Biochemist: The target is a DksA C4-type domain-containing protein from Pilimelia, possibly just one domain of it: MSRAMSEAEFVEFATVQIAVIDRALARHRPAGGHCCSCGQTLPCPPAETLRLRRRHYAGCIETARATAYGARPAENGR

The starting antibody Fv, numbered sequentially along each chain, is: VH: QVQLQESGPGLVKPSETLSLTCAVSGYSISSGYAWGWIRQPPGKGLEWIGSILGPRFPEYNPSLKSRVTISVDTSKNQFSLKLSSVTAADTAVYYCAGIEIRYEVIDNWGQGTLVTVSS VL: QSVLTQPPSVSAAPGQKVTISCSGSSSNIGWNYVSWYQQLPGTAPKKLIYDDSKRASGIPDRFSGSKSGTSATLGITGLQTGDEADYYCGTSEGSYEWVFGGGTKLEIK

Folding the sequences together gives this model.
């Protein structure tokens, strides 16, 4: 891009990343016993990496929502 | 405060298409939520119909997938359900839902609308 | 037939406690976050518990959630007549393949 992303553009980008990650995770699911559907033993390293990246993008979206709509009452379950 | 409200016909004839709209207020529909439809036949449990993440990534219950379309209209801050070729088995209360994507939890439910499939 | 198995009903007197089980598999409860929903008579469901054990805003601490292996449990202590409702567990995949338990009717005597 020749210009910086707006926050709305970044939320859209992060949403696309989550959708792509979720489709990739479908190939790295528990398949019974200590095995992943991809053939590796659990915990499956590609799945662990994908879940960490998903958490990152979800956090970005949460921050953007808090900025746009203000703080919510605290959730009671920590 | 986020609110979801279903609208659409309460009576649909067999073989026709059930069409519902969910109006979202308090949040932009582009805020990074997934938007979904859930139904409950009278006296029975909850059944997920499908969800859409942004305008381009729908996912549907495999048992309904051939008959379901979920879409987003960002200009109206609404999303919709079309369920084709309905039968009496599709009679249910239909809920729209906002699904938080980090924990994949249904944060918000509409009040529900009964749709009866009858001649 | 629900993918997630819950008892059809539980009952107890006011002030007592109950637990509601939700039994699944390594590919759903064992893999993903579990959430719980309360549906009071004649109303839409509402969020009760998410991320296995976190309470939704406004939910008192007498409601608790836990998960072990492929099973999840909702606990309710200090039962009140207003707790009489249907309770559903649910979980989702990253592709939003959402599944619910069959529901548990809590009766307060």
């Amino acid at each position: 891009m020749s210009r910086a992303m707006s926050e709305a553009e970044f939320v859209e980008f992060a949403t696309v990343q989550i959708a792509v990650i979720d489709r990739a995770l479908a190939r790295h699911r528990p398949a019974g016993g200590h095995c992943c559907s991809c053939g590796q033993t659990l915990p499956c390293p590609p799945a662990e990496t994908l879940r960490l990246r998903r958490r990152h993008y979800a956090g970005c979206i949460e921050t953007a929502r808090a900025t746009a709509y203000g703080a919510r009452p605290a959730e009671n379950g920590r | 405060q986020v609110q979801l409200q279903e609208s659409g016909p309460g009576l649909v004839k067999p073989s026709e298409t059930l069409s519902l709209t969910c109006a979202v207020s308090g949040y932009s529909i582009s805020s990074g939520y997934a938007w979904g439809w859930i139904r409950q036949p009278p006296g029975k449990g909850l059944e997920w119909i499908g969800s859409i993440l942004g305008p381009r990534f729908p996912e549907y219950n495999p048992s309904l997938k051939s008959r379901v379309t979920i879409s987003v209209d960002t200009s109206k801050n609404q999303f919709s359900l079309k369920l084709s070729s309905v039968t009496a088995a599709d009679t249910a209360v239909y809920y729209c839902a906002g699904i938080e994507i980090r924990y994949e939890v249904i944060d918000n439910w509409g009040q529900g609308t009964l749709v009866t499939v009858s001649s | 037939q629900s993918v997630l198995t819950q008892p059809p009903s539980v009952s107890a007197a006011p002030g007592q406690k109950v637990t509601i089980s939700c039994s699944g598999s390594s590919s759903n409860i064992g893999w993903n976050y579990v959430s719980w929903y309360q549906q009071l008579p004649g109303t839409a469901p509402k969020k009760l518990i998410y991320d296995d054990s976190k309470r939704a805003s406004g939910i008192p601490d007498r409601f608790s959630g836990s998960k072990s292996g492929t099973s999840a449990t909702l606990g309710i202590t200090g039962l009140q007549t207003g707790d009489e409702a249907d309770y559903y567990c649910g979980t989702s995949e990253g592709s939003y393949e959402w599944v619910f338990g069959g529901g548990t009717k809590l009766e307060i005597k």

Structural biologist: Every structure and binding effect here is a model's prediction, with nothing measured.

Biochemist: Light-chain framework Tyr50 grazes target Glu75 and Gly77. Is predicted binding tighter or looser after Tyr50Trp?

Structural biologist: Far looser, so the parent sequence stays. The variant has no reliable pose. The larger indole may not fit, but such faint original contacts explain little.

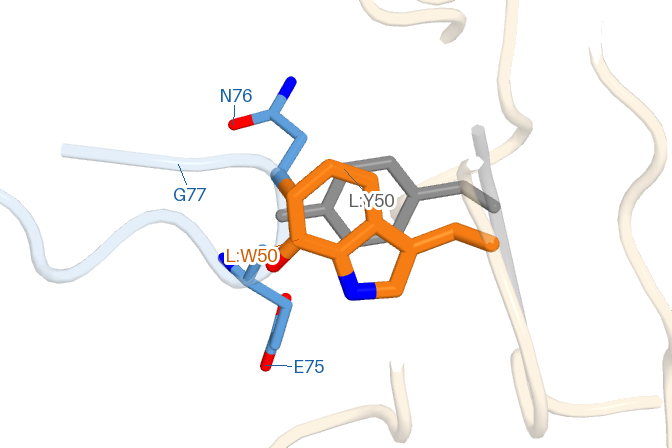
Light-chain Tyr50Trp near target Glu75, Asn76 and Gly77, with the old side chain gray, the new one orange and target residues blue. In every panel, a dashed line is a polar contact in that particular model; the text goes by what most predictions agree on, which may be fewer bonds.

Biochemist: Heavy-chain Gly54, in CDR-H2, brushes target Thr15. Would Gly54Ile be expected to help or hurt the interaction?

Structural biologist: Hurt, severely, and we keep glycine. No trustworthy complex emerges. A branched side chain might crowd the target helix or disfavor a backbone shape that glycine allows.

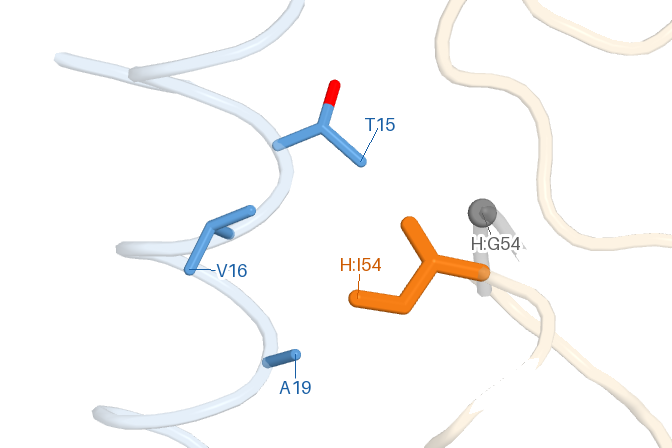
Heavy-chain Gly54Ile beside target Thr15, Val16 and Ala19.

Biochemist: Light-chain Ser26, in CDR-L1, just reaches target Pro30. Would the model prefer Ser26Asp over the parent sequence?

Structural biologist: Yes, it is predicted to bind better and becomes the parent sequence. Aspartate rests against Pro30, so closer contact with that loop probably helps. No salt bridge appears, leaving the role of its charge unclear.

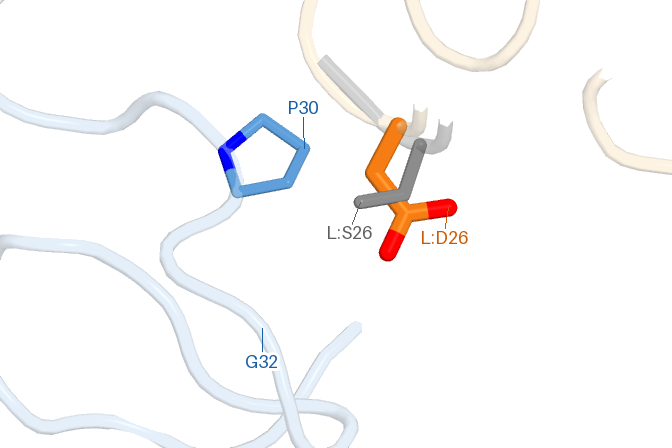
Light-chain Ser26Asp with target Pro30 and Gly32.

Biochemist: Heavy-chain Tyr27, in CDR-H1, lies against target Arg65 and Tyr69. Can you tell me how predicted binding shifts, if at all, with Tyr27Trp?

Structural biologist: It hardly shifts, so tyrosine stays. Tryptophan contacts Arg65 and Arg72. Heavy-chain Ser28 now presses on Tyr69 and Ser31 gains a backbone hydrogen bond with Arg65, but heavy-chain Glu100 loses its salt bridge to Arg65. These changes may cancel.

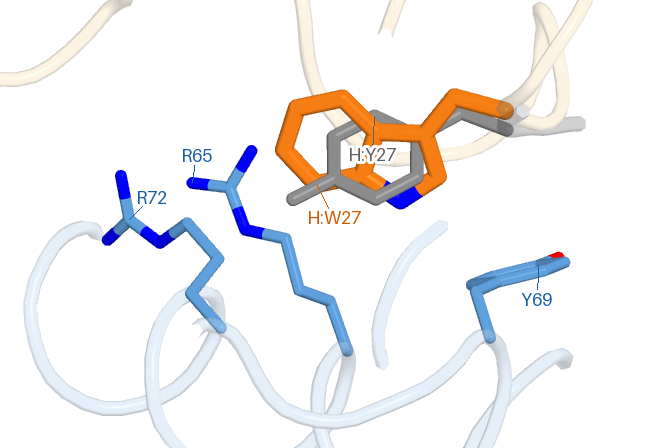
Heavy-chain Tyr27Trp with target Arg65, Tyr69 and Arg72.

Biochemist: With Tyr27Glu replacing that same ring against Arg65 and Tyr69, would the modelled binder hold on more firmly?

Structural biologist: No, about as firmly, and the parent sequence stands. Glutamate keeps the Tyr69 contact and forms a salt bridge with Arg65, while heavy-chain Glu100 gives up its own. The arginine seems simply to swap partners.

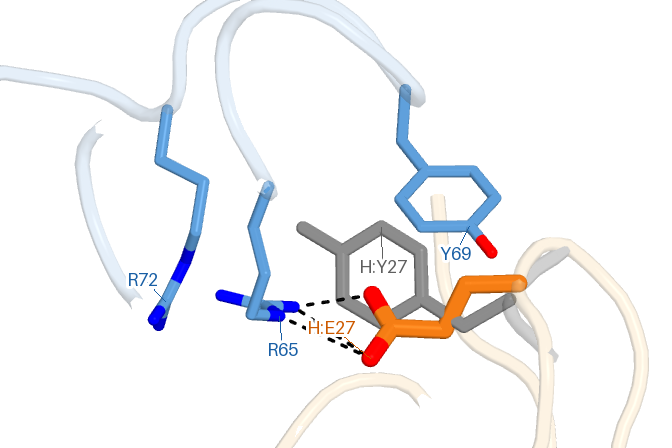
Heavy-chain Tyr27Glu with target Arg65, Tyr69 and Arg72.

Biochemist: Heavy-chain Ser31, also in CDR-H1, skims target Val11, Ile61, Arg65 and Tyr69. Tighter or looser in the prediction after Ser31Gly?

Structural biologist: Neither, really, so serine remains. Glycine only brushes Val11 and Ile61, suggesting the hydroxyl contributes little. Heavy-chain Arg56 gains a salt bridge to target Glu12, while the Glu100 bridge to Arg65 disappears.

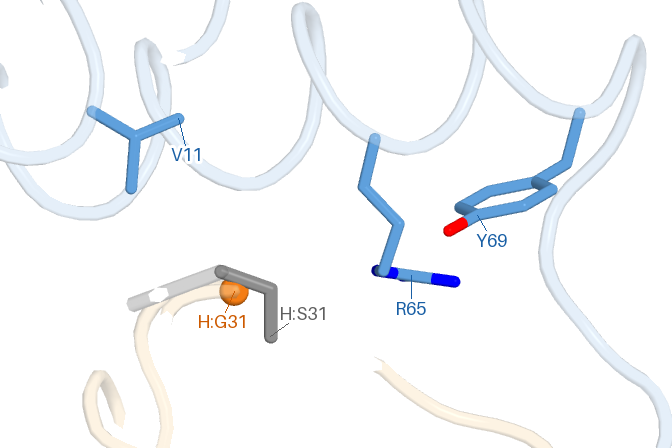
Heavy-chain Ser31Gly with target Val11, Arg65 and Tyr69.

Biochemist: Light-chain Asn32, in CDR-L1, lightly touches target Arg29. Would Asn32Phe help or hurt predicted binding?

Structural biologist: Hurt, so it is dropped. Phenylalanine finds no lasting target contact. Light-chain Tyr33 and Glu93 gain hydrogen bonds to target Arg55 and Arg29, respectively, and the Glu100 bridge is lost again. Neutral designs lose that bridge too, so the contacts don't clearly explain the decline.

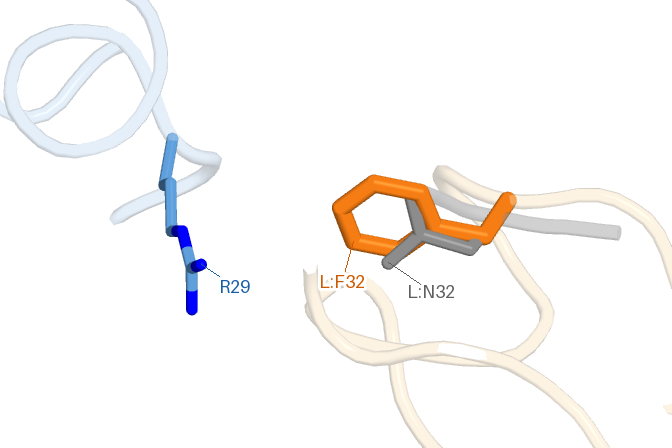
Light-chain Asn32Phe near target Arg29.

Biochemist: Back to heavy-chain Ser31 and its glancing contacts with Val11, Ile61, Arg65 and Tyr69. Would the model favor the Ser31Tyr design?

Structural biologist: No, neither is predicted to bind better, and we keep serine. Tyrosine hydrogen-bonds to target Glu7 and lies against Val11, Ala68 and Tyr69. However, heavy-chain Glu59 and Glu100 lose their bridges to target Arg23 and Arg65. The extra contact brings no net gain.

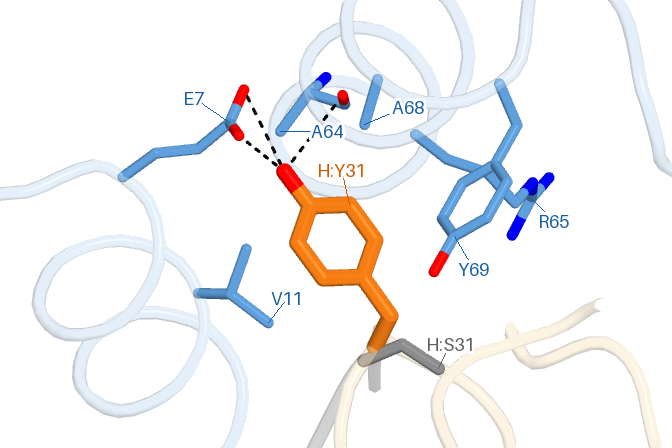
Heavy-chain Ser31Tyr among target Glu7, Val11, Ala64, Arg65, Ala68 and Tyr69.

Biochemist: Take heavy-chain Tyr27Glu together with Glu59Lys. Tyr27 rests on Arg65 and Tyr69, and Glu59, in CDR-H2, forms a salt bridge with Arg23. How does computed binding shift?

Structural biologist: Upward, and both substitutions enter the parent sequence. Glu27 takes over the Arg65 bridge from Glu100, while Lys59 has no stable partner. Heavy-chain Tyr33 gains a hydrogen bond to Arg65, and Glu100 and Ile101 settle against target Glu62 and Ala58. Tyr27Glu alone is neutral, so I infer that the gain needs Lys59, either by itself or in combination.

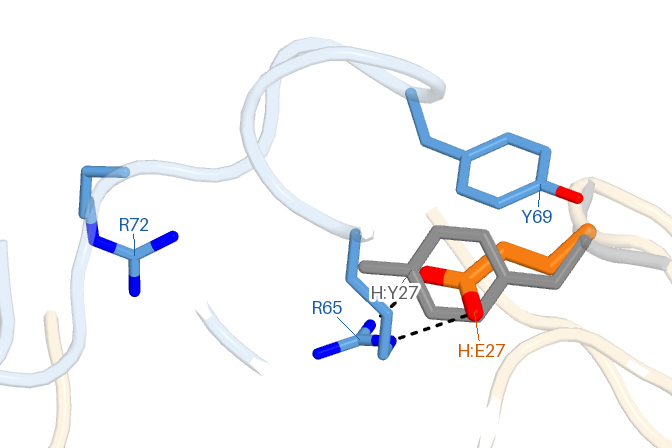
Heavy-chain Tyr27Glu with target Arg65, Tyr69 and Arg72.

Biochemist: In CDR-H3, heavy-chain Glu100 sits against the like-charged target Glu62, and Arg102 contacts Ala58 and Glu62. With Glu100Thr and Arg102Ile, would the predicted grip be firmer?

Structural biologist: No, about the same, so neither is kept. Threonine scarcely reaches Glu62, while isoleucine preserves the arginine's packing. Removing a repulsive negative charge and an attractive positive one together may balance out.

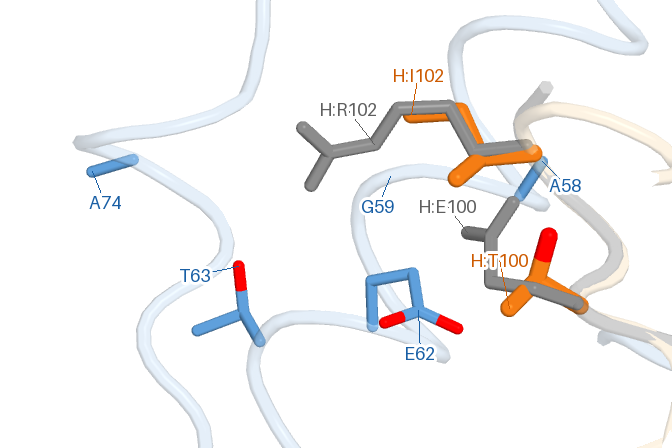
Heavy-chain Glu100Thr and Arg102Ile with target Ala58, Gly59, Glu62, Thr63 and Ala74.

Biochemist: Heavy-chain Phe57, in CDR-H2, covers target Val16 and Ala19, and light-chain Ser95, in CDR-L3, grazes Asp22 and Ala26. Is modelled binding tighter or looser after Phe57Tyr with Ser95Leu?

Structural biologist: Neither, and the parent sequence is unchanged. Tyrosine covers the same hydrophobic patch, and leucine reaches target Leu25. That added contact may be offset by heavy-chain Tyr33 losing its Arg65 hydrogen bond and Leu53 leaving Ala19.

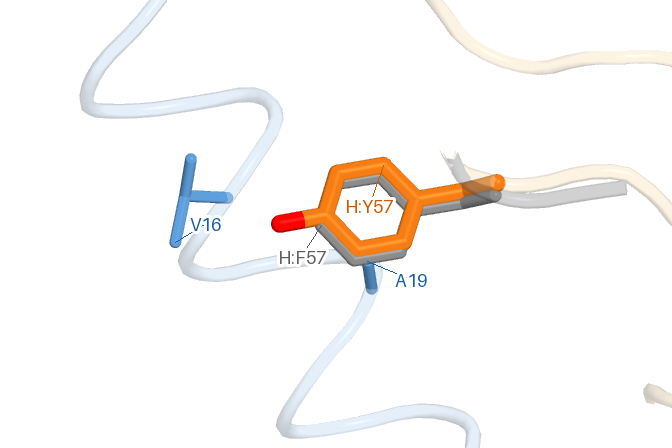
Heavy-chain Phe57Tyr with target Val16 and Ala19.

Biochemist: Light-chain Ser57, in CDR-L2, has no persistent target contact. Is Ser57Gly expected to help or hurt?

Structural biologist: Neither, really, so serine stays. Glycine skims target Pro73, Ala74 and Gly77, and heavy-chain Asp107 gains a salt bridge with target Arg72. Contacts near the target's tail seem to add little here.

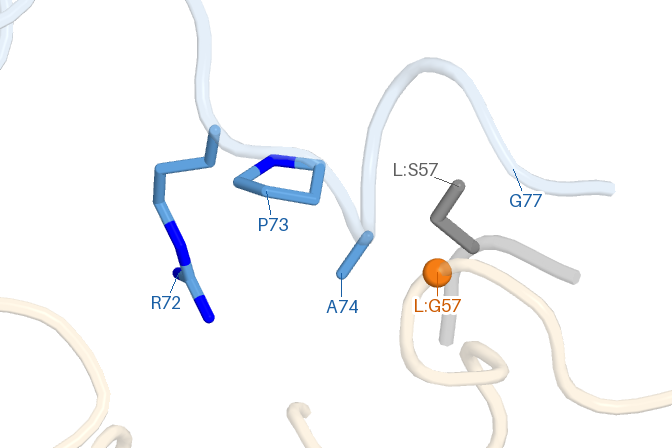
Light-chain Ser57Gly near target Arg72, Pro73, Ala74 and Gly77.

Biochemist: Heavy-chain Ile101, in CDR-H3, nestles against target Ile18, Ala58 and Ile61, with a backbone hydrogen bond to Arg54. Would the model prefer Ile101His, combined with Ser57Thr at that detached light-chain position?

Structural biologist: No, predicted binding is similar, and neither is adopted. Histidine keeps Ile18, Ala58 and the hydrogen bond, though Ile61 drops away and heavy-chain Arg102 leaves Ala58. Threonine makes no lasting contact. The ring apparently preserves enough of the packing.

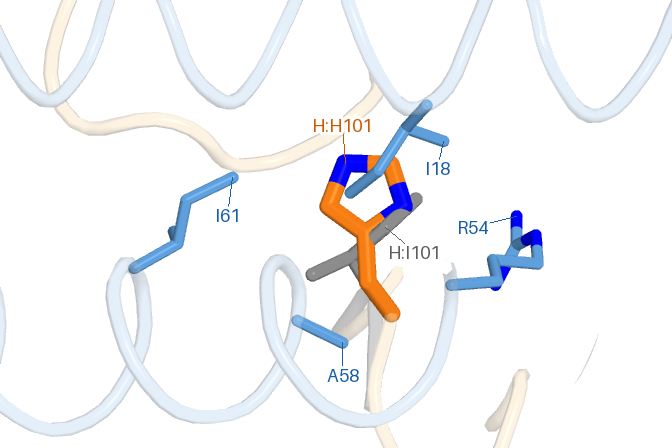
Heavy-chain Ile101His with target Ile18, Arg54, Ala58 and Ile61.

Biochemist: Light-chain Trp31, in CDR-L1, lies against target Leu25, Arg29, Pro30 and Arg51, with a backbone hydrogen bond to Arg51. How does predicted binding shift with Trp31Val plus heavy-chain Ile101Met, at the Ile18, Ala58 and Ile61 patch?

Structural biologist: Sharply downward, so both are discarded. The model cannot place this binder with confidence. Valine could hardly cover the indole's broad footprint, and position 101 tolerates histidine, so I suspect Trp31Val. Neither substitution is tested alone, though.

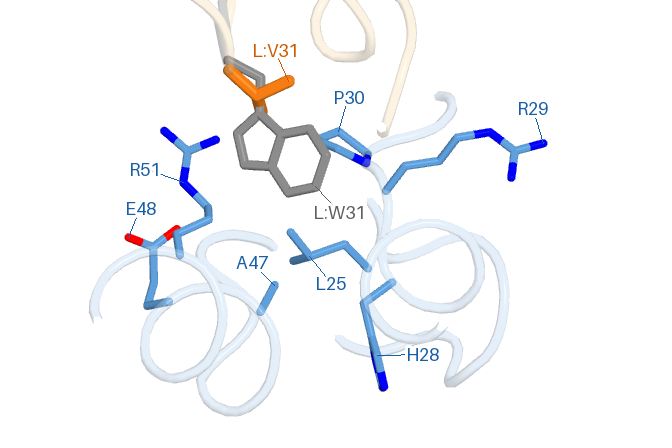
Light-chain Trp31Val, overlaid on the parent pose, with target Leu25, His28, Arg29, Pro30, Ala47, Glu48 and Arg51.

Biochemist: Light-chain Tyr96, in CDR-L3, leans on target Asp22. With Tyr96Thr, would the binder be expected to hold more firmly?

Structural biologist: Yes, more firmly, and this becomes the parent sequence. Threonine rests on target Ala26, and light-chain Ser95 gains a hydrogen bond to the Ala26 backbone. The smaller side chain may let the loop sit closer, outweighing heavy-chain Leu53 leaving Ala19 and Lys59 approaching the like-charged target Arg54.

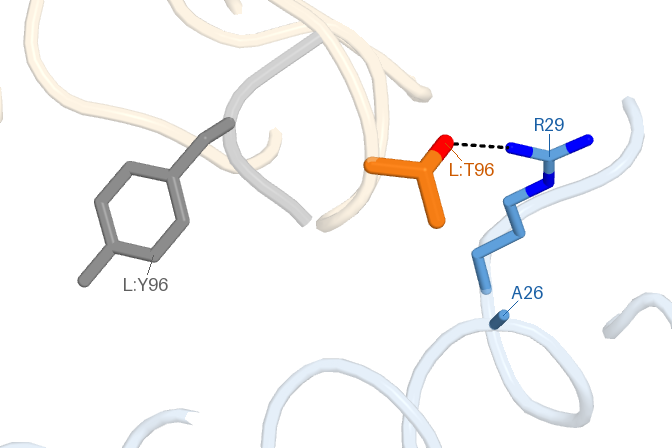
Light-chain Tyr96Thr near target Ala26 and Arg29, with the earlier binder overlaid on the new pose.

Biochemist: Heavy-chain Glu100 still presses against target Glu62, acid beside acid. Tighter or looser in the prediction after Glu100His?

Structural biologist: Looser, so glutamate stays. Histidine contacts and hydrogen-bonds to Glu62, but heavy-chain Glu27 loses Tyr69 and Tyr33 loses its hydrogen bond to Arg65. Threonine is tolerated here alongside Arg102Ile, so the trouble may be the ring disturbing CDR-H1 more than the missing charge.

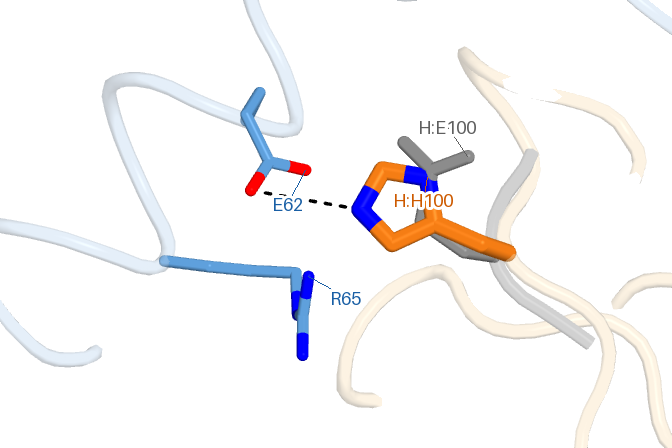
Heavy-chain Glu100His with target Glu62 and Arg65.

Biochemist: Which design comes out best overall?

Structural biologist: The one carrying heavy-chain Tyr27Glu and Glu59Lys with light-chain Ser26Asp and Tyr96Thr. It is predicted to bind far better than the starting antibody, with a confidently modelled interface: VH: QVQLQESGPGLVKPSETLSLTCAVSGESISSGYAWGWIRQPPGKGLEWIGSILGPRFPKYNPSLKSRVTISVDTSKNQFSLKLSSVTAADTAVYYCAGIEIRYEVIDNWGQGTLVTVSS VL: QSVLTQPPSVSAAPGQKVTISCSGSDSNIGWNYVSWYQQLPGTAPKKLIYDDSKRASGIPDRFSGSKSGTSATLGITGLQTGDEADYYCGTSEGSTEWVFGGGTKLEIK

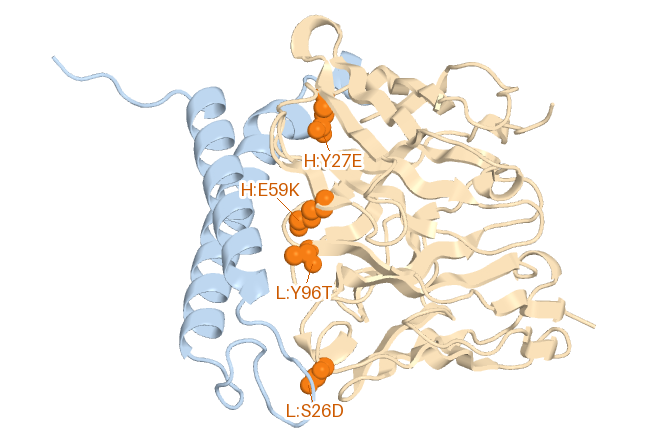
The whole final complex, with the target pale blue, the binder pale orange and side chains that differ from the start as orange spheres.

Biochemist: So what does this target want from a binder?

Structural biologist: The predictions favor hydrophobic cover for its helices: heavy-chain Leu53 on Thr15 and Ile18, an aromatic ring at 57 on Val16 and Ala19, and Ile101 against Ile18, Ala58 and Ile61. Around the target's Pro30 loop, they favor the broad light-chain Trp31 and aspartate at 26. Compact, polar light-chain Ser95 and Thr96 suit the stretch from Asp22 to Ala26.

Charged partners complete the interface. Heavy-chain Glu27 and Tyr33 engage target Arg65, Glu104 pairs with Arg54, and in the final model Lys59 forms a salt bridge with Asp22. Heavy-chain position 31 and light-chain position 57 appear permissive.

The predictions argue against isoleucine at heavy-chain 54, histidine at heavy-chain 100, tryptophan at light-chain 50, phenylalanine at light-chain 32, and Trp31Val combined with Ile101Met. A residue with little target contact may still have no tolerance for bulk, and a new hydrogen bond or salt bridge may bring no predicted gain when neighboring contacts are lost.